# A helical minibinder against a Methylobacterium ferredoxin domain

The starting design is a 68-residue helical minibinder that finds no reliable resting place on its target, a (2Fe-2S) ferredoxin domain-containing protein from Methylobacterium. None of these binders has been made or assayed, and every structure and binding effect is a computed prediction.

Target: MAQSIQPDAAKRRTAKAGFSEIVLVCSKCAKRQGLPKRALRGMLKGGLRRRRPGLKLKVIETGCLGPCPKRALAVATGGSVERGRILLLDPASTPEEAVEAILPDFSPKPAIARGDAG

Starting binder: MDDLARKYILLVRRFVQLMLENKKGKLDDDDKKDIKKAAKEMQKAFKEDDEADDEDIKEFEDIVKEFT

Each variant carries substitutions in the binder and is compared with the parent sequence, the best design up to that point.

## The faces of the two helices

Met42His, in the second helix, is predicted to diminish binding. Neither the greasy methionine nor the more polar histidine gives a dependable pose, so contacts cannot explain the difference.

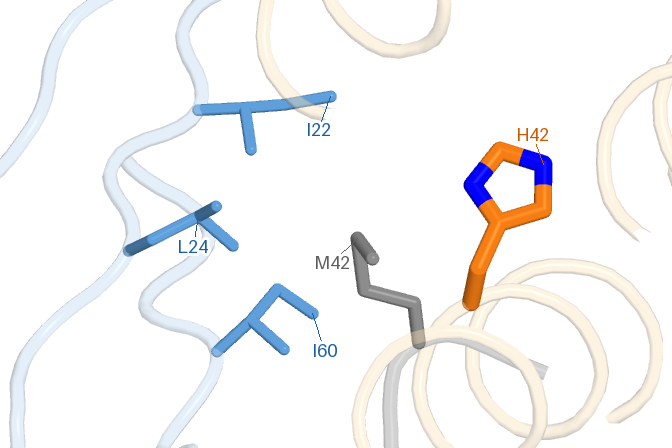
Met42His near target Ile22, Leu24 and Ile60, with the old side chain gray, the new one orange and target residues blue. Dashes in these pictures mark polar contacts in a single prediction; some don't hold up in repeat predictions, and the text doesn't count them.

Leu11Phe, in the first helix, is predicted to boost binding and is carried forward. The binder now settles into place, with Phe11 against target Leu24, Ala76, Thr77, Gly78 and Val81. A broad, flat ring probably covers this patch of small and nonpolar residues more fully than leucine can.

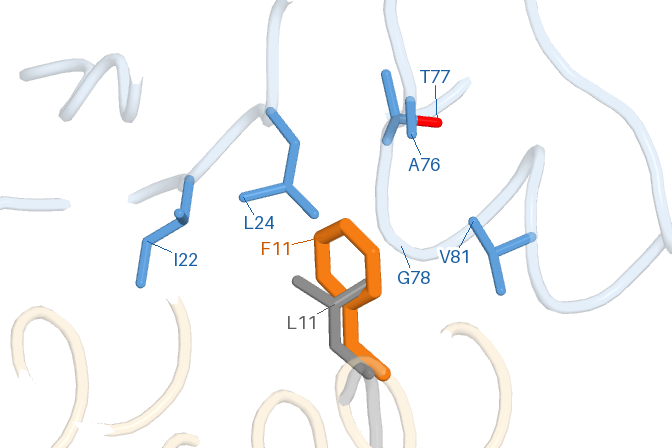
Leu11Phe with target Leu24, Ala76, Thr77, Gly78 and Val81.

Glu41Asp/Ala45Val/Asp49Tyr is superior by the score and becomes the parent sequence. In the second helix, position 41 trades a salt bridge with target Lys58 for a hydrogen bond to Thr62, while Val45 extends alanine's contact with target Phe19 to Lys58 and Ile60. In the following loop, Tyr49 lies against target Gly18 and Phe19, where aspartate only grazed Thr14 and Lys16. Added nonpolar burial is a plausible benefit, though no substitution can be credited individually.

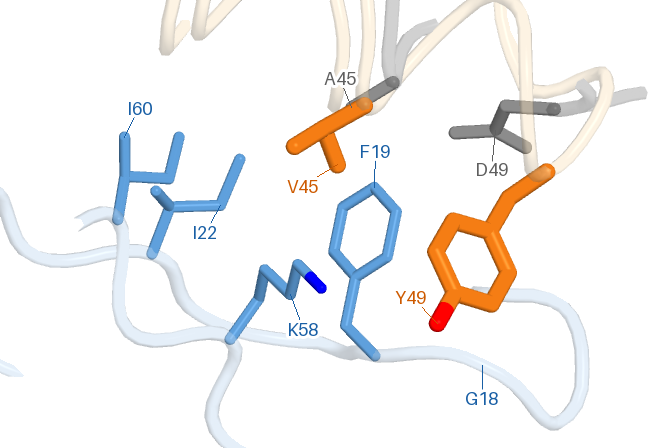
Asp49Tyr and Ala45Val with target Gly18, Phe19, Lys58 and Ile60, the old binder laid onto the new pose.

Phe11Leu/Arg14Lys/Lys37Glu is far inferior by the score. The pose becomes uncertain, taking with it the Phe11 packing, Arg14's salt bridge to target Glu82 and Lys37's contact with target Thr62. Losing the ring is the likeliest cause, given the earlier result at position 11.

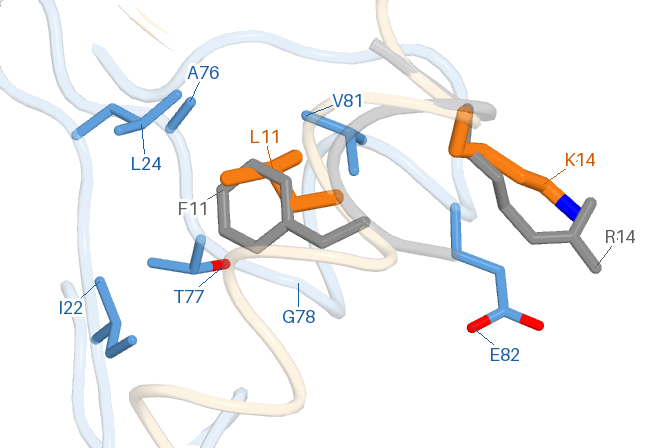
Phe11Leu and Arg14Lys with target Leu24, Val81 and Glu82, the variant laid onto the earlier pose.

## The polar borders

Lys37Arg alone is predicted to diminish binding. Lysine rests on target Thr62, whereas arginine only brushes Glu61 and Thr62. The charge is unchanged, so looser packing in this parent sequence may be responsible.

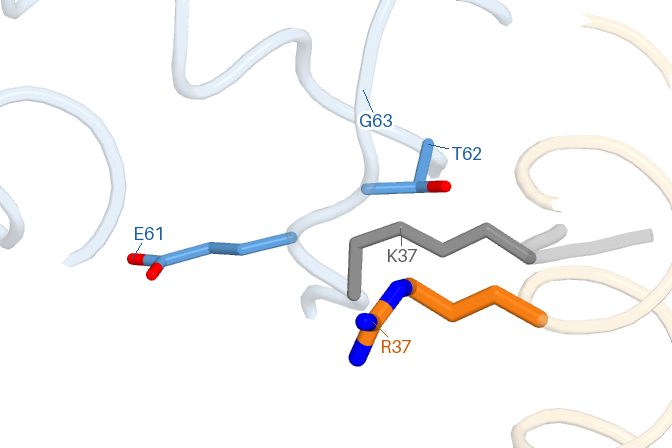
Lys37Arg beside target Glu61, Thr62 and Gly63.

With Lys7Arg/Lys37Arg, the result is inferior by the score. Arg7, in the first helix, preserves lysine's salt bridge to target Glu21, but Arg37 only skims target Thr62 and Gly63. Binder Leu18 also shifts from target Arg85 to Val81.

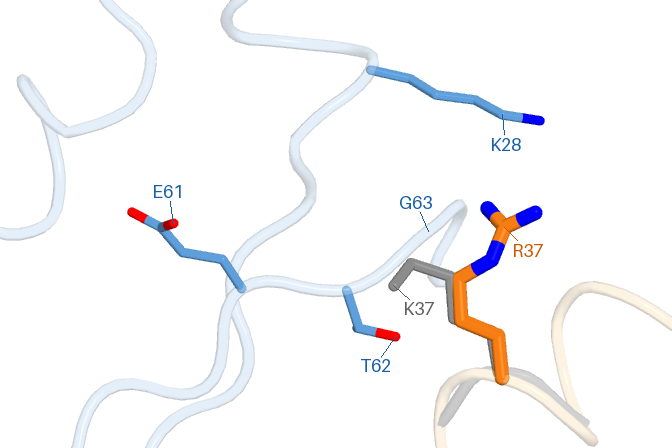
Lys37Arg near target Lys28, Glu61, Thr62 and Gly63.

Asp2Asn/Tyr8His is predicted to boost binding, and both substitutions are kept. Near the binder's amino terminus, Asn2 gives up a faint contact with target Arg13. His8 retains tyrosine's packing and backbone hydrogen bond with target Ile22 but lets go of Glu21. Binder Leu4, Leu18 and Lys37 gain contacts with target Ser20, Val81 and Gly63, respectively, so the smaller ring may let the helices seat better.

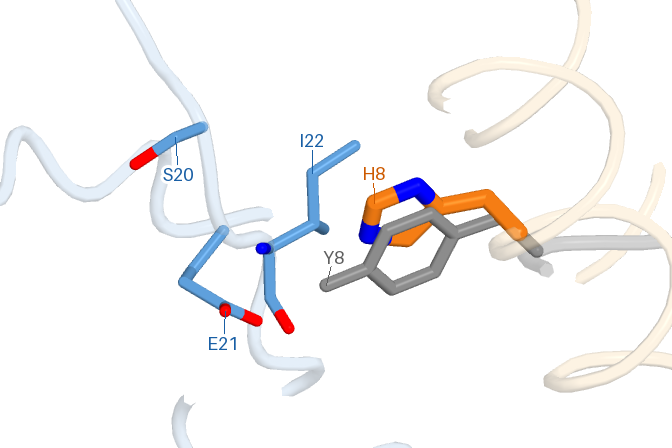
Tyr8His beside target Ser20, Glu21 and Ile22.

Asp34Tyr, in the second helix, proves inferior by the score. Aspartate touches target Cys64; tyrosine also reaches Gly63 and hydrogen-bonds to Lys28. However, binder Asp41 loses its bond to target Thr62, and Val45 leaves target Ile60. The bulky ring appears to gain local contacts by disturbing others along the helix.

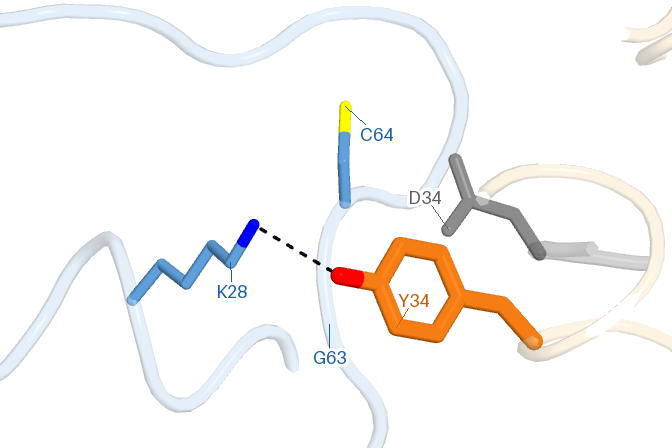
Asp34Tyr with target Lys28, Gly63 and Cys64.

For Arg14Asp/Lys37Arg, the prediction is diminished binding. Both positions keep their partners, but Asp14 puts a negative charge beside target Glu82, where repulsion is plausible. Binder His8 also loses its hydrogen bond to the target backbone.

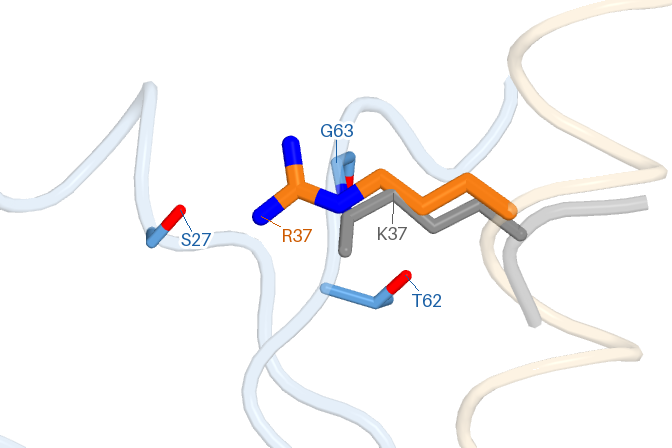
Lys37Arg near target Ser27, Thr62 and Gly63.

## The first helix and its neighbors

Phe11Leu/Phe15Ile is predicted to diminish binding sharply. In the parent sequence, Phe15 sits one turn from Phe11 and covers target Leu65 and Val81. With both rings replaced, no reliable pose remains, suggesting that hydrophobicity without the right size and shape is insufficient.

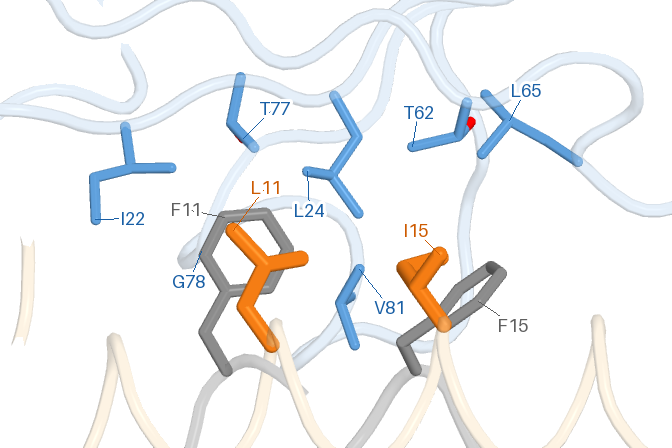
Phe11Leu and Phe15Ile with target Leu24, Leu65, Thr77, Gly78 and Val81.

Arg14Gly/Phe15Tyr/Phe46Ile comes out far inferior by the score, and the binder shifts on the target. Gly14 keeps only a trace of arginine's contact with target Val81 and may destabilize the helix. Tyr15 leaves target Val81 for Leu24 and a hydrogen bond to the Cys64 backbone. In the second helix, Ile46 loses phenylalanine's hold on target Phe19 and Ile22.

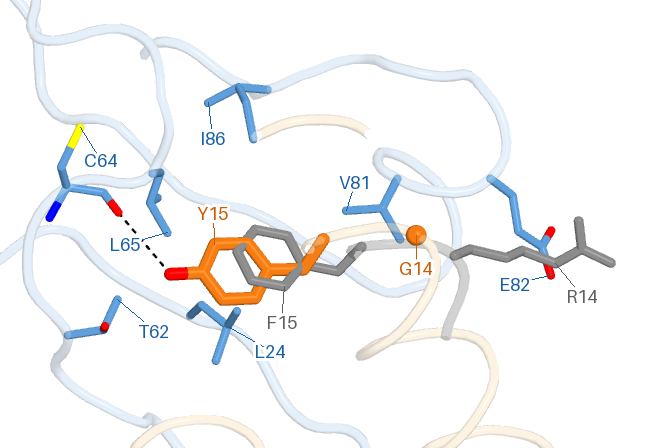
Phe15Tyr and Arg14Gly with target Leu24, Cys64, Leu65, Val81 and Glu82.

Phe15Tyr/Met19Arg/Asp50Glu is predicted to diminish binding. Tyr15 adds contact with target Leu24, and Arg19 engages the target's Cys64–Gly66 loop, which methionine hardly reached. Glu50, however, forfeits aspartate's hydrogen bonds to target Thr14 and Ala15. That loop network may depend on the shorter side chain.

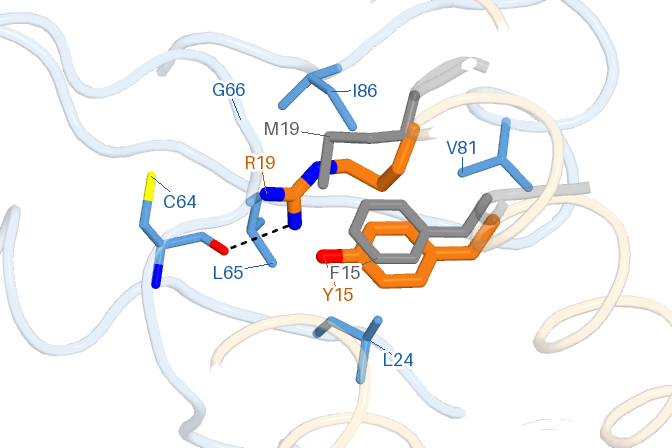
Phe15Tyr and Met19Arg with target Leu24, Cys64, Leu65, Gly66 and Val81.

On its own, Phe15Tyr is inferior by the score. The ring stays on target Leu65 and the residue hydrogen-bonds to the Cys64 backbone, but contact with Val81 disappears. The new bond apparently does not repay the cost of fitting a hydroxyl into this largely nonpolar site.

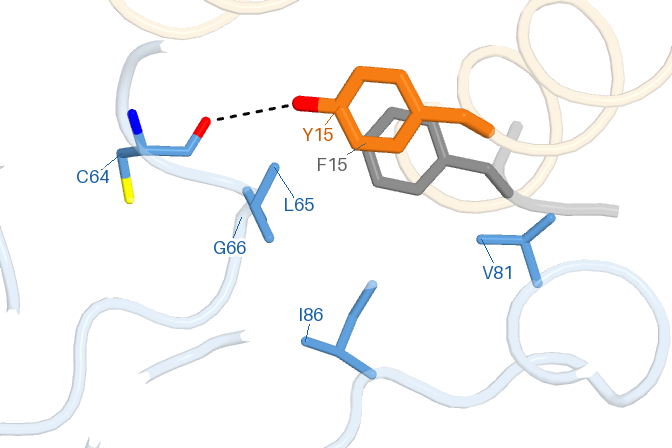
Phe15Tyr among target Cys64, Leu65, Gly66 and Val81.

Lys7Glu/Phe15Gln is predicted to diminish binding greatly, leaving no trustworthy pose. Glu7 puts a like charge where lysine paired with target Glu21, and Gln15 offers a polar amide to target Leu65 and Val81. Either mismatch could contribute.

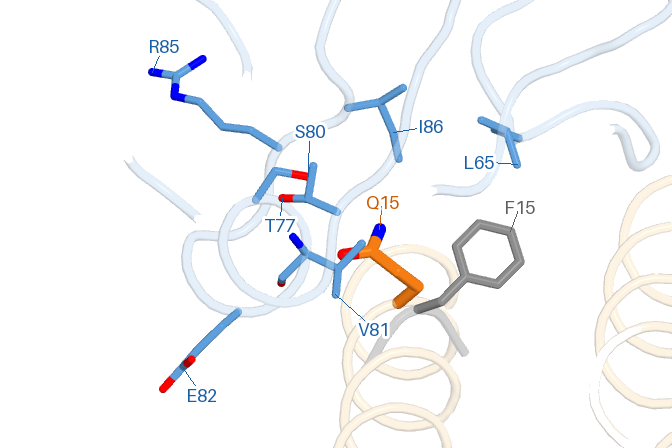
Phe15Gln near target Leu65, Val81 and Ile86, the variant laid onto the earlier pose.

## The second helix and the following loop

By the score, Lys37Leu/Met42Phe/Tyr49Phe is far inferior. Phe42 adds target Ile60 to methionine's partners, Ile22 and Leu24, but Leu37 scarcely reaches target Thr62. Phe49 keeps target Phe19 while losing tyrosine's contacts with Lys16 and Ala17. Binder His8 and Leu18 lose interactions too, so the changes seem to unsettle both helices.

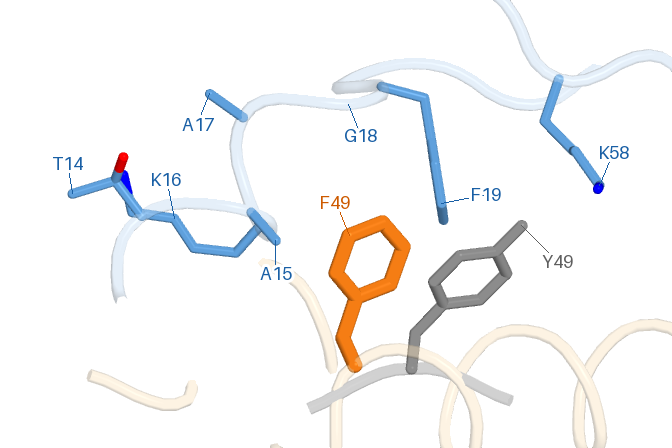
Tyr49Phe beside target Lys16, Ala17, Gly18 and Phe19.

## Along the first helix

Leu18Asp is predicted to diminish binding severely. Leucine nestles against target Val81, Gly84, Arg85 and Ile86, while aspartate yields no dependable pose. Despite the nearby arginine, this site seems to call for nonpolar packing, and a carboxylate is costly to strip of water.

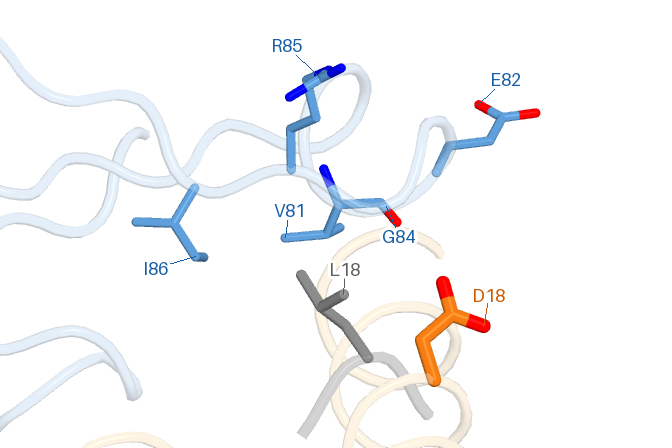
Leu18Asp near target Val81, Gly84, Arg85 and Ile86, the variant laid onto the earlier pose.

His8Glu/Phe11Tyr/Leu18Trp is far inferior by the score, with the binder's placement in doubt. Glu8 brings negative charge to histidine's site on target Ile22, Tyr11 adds a hydroxyl to the ring covering target Leu24 and Val81, and Trp18 may crowd leucine's niche. Their separate effects are unknown.

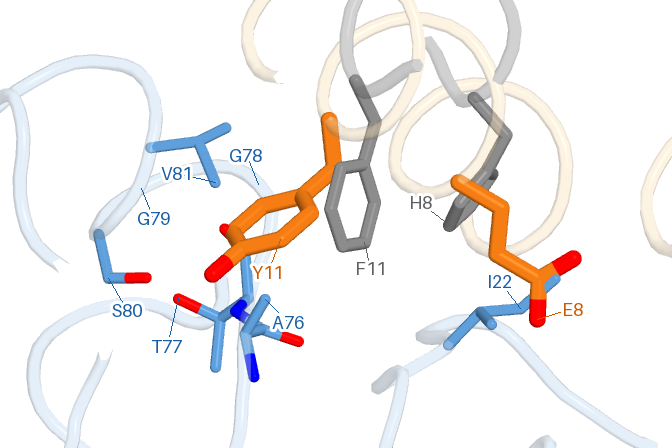
Phe11Tyr and His8Glu with target Ile22, Ala76, Thr77, Gly78 and Val81, the variant laid onto the earlier pose.

Met1Ser/Lys7Arg/Lys37Arg is predicted to boost binding and is retained. Position 1 has no lasting target contact before or after. Arg7 keeps the salt bridge to target Glu21 and adds a hydrogen bond to the Ser20 backbone, while Arg37 matches lysine's packing on target Thr62 and Gly63. The same arginine pair fared worse in an earlier parent sequence, so any benefit may depend on its surroundings, or may come from Ser1.

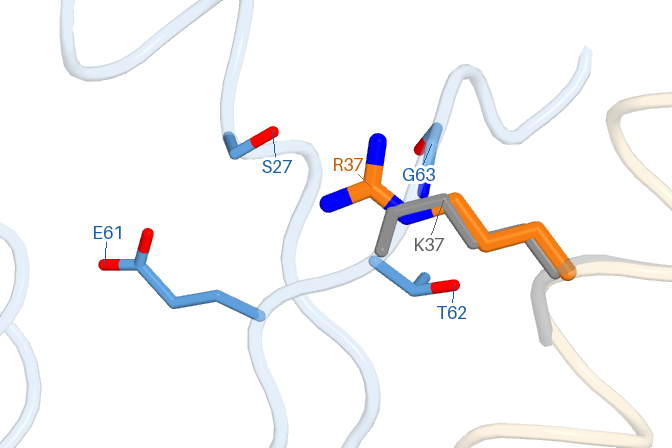
Lys37Arg with target Ser27, Glu61, Thr62 and Gly63.

## The assembled interface

This last variant is the best overall, far superior to the start by the score and with a confidently predicted interface.

Final binder: SNDLARRHILFVRRFVQLMLENKKGKLDDDDKKDIKRAAKDMQKVFKEYDEADDEDIKEFEDIVKEFT

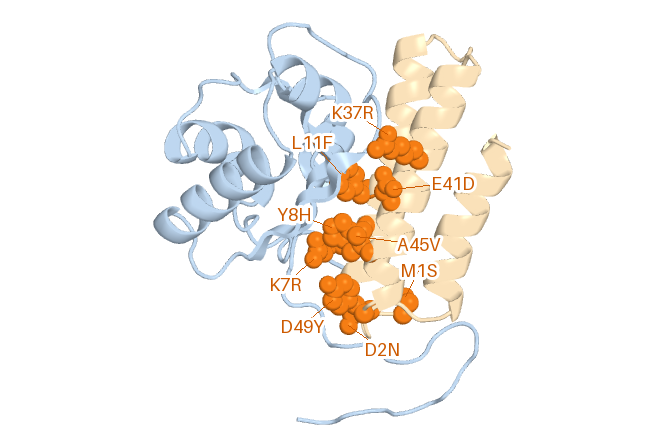
The final complex, with the target pale blue, the binder pale orange and side chains that differ from the start as orange spheres.

The predictions favor a nonpolar core on the binder's first helix: Phe11 over target Leu24 and Ala76–Val81, Phe15 on target Leu65, and Leu18 against target Val81 and Gly84–Ile86. Single substitutions support each of these choices.

Evidence for the other positions comes mostly from combined changes. Binder Met42, Val45, Phe46 and Tyr49 supply hydrophobic surface for target Phe19, Ile22, Leu24 and Ile60. Around them, the models favor positive residues at binder positions 7 and 14, near target Glu21 and Glu82, and compact hydrogen-bonding residues: His8 for the target's Ile22 backbone, Asp41 for Thr62, and Asp50 for Thr14 and Ala15. The choice between lysine and arginine at binder position 37 appears to depend on context.

The predictions argue against shrinking the core rings, adding polar groups at positions 15 and 18, placing acids beside the target's glutamates, and putting a bulky ring at position 34. They favor new contacts chiefly when the existing core packing survives.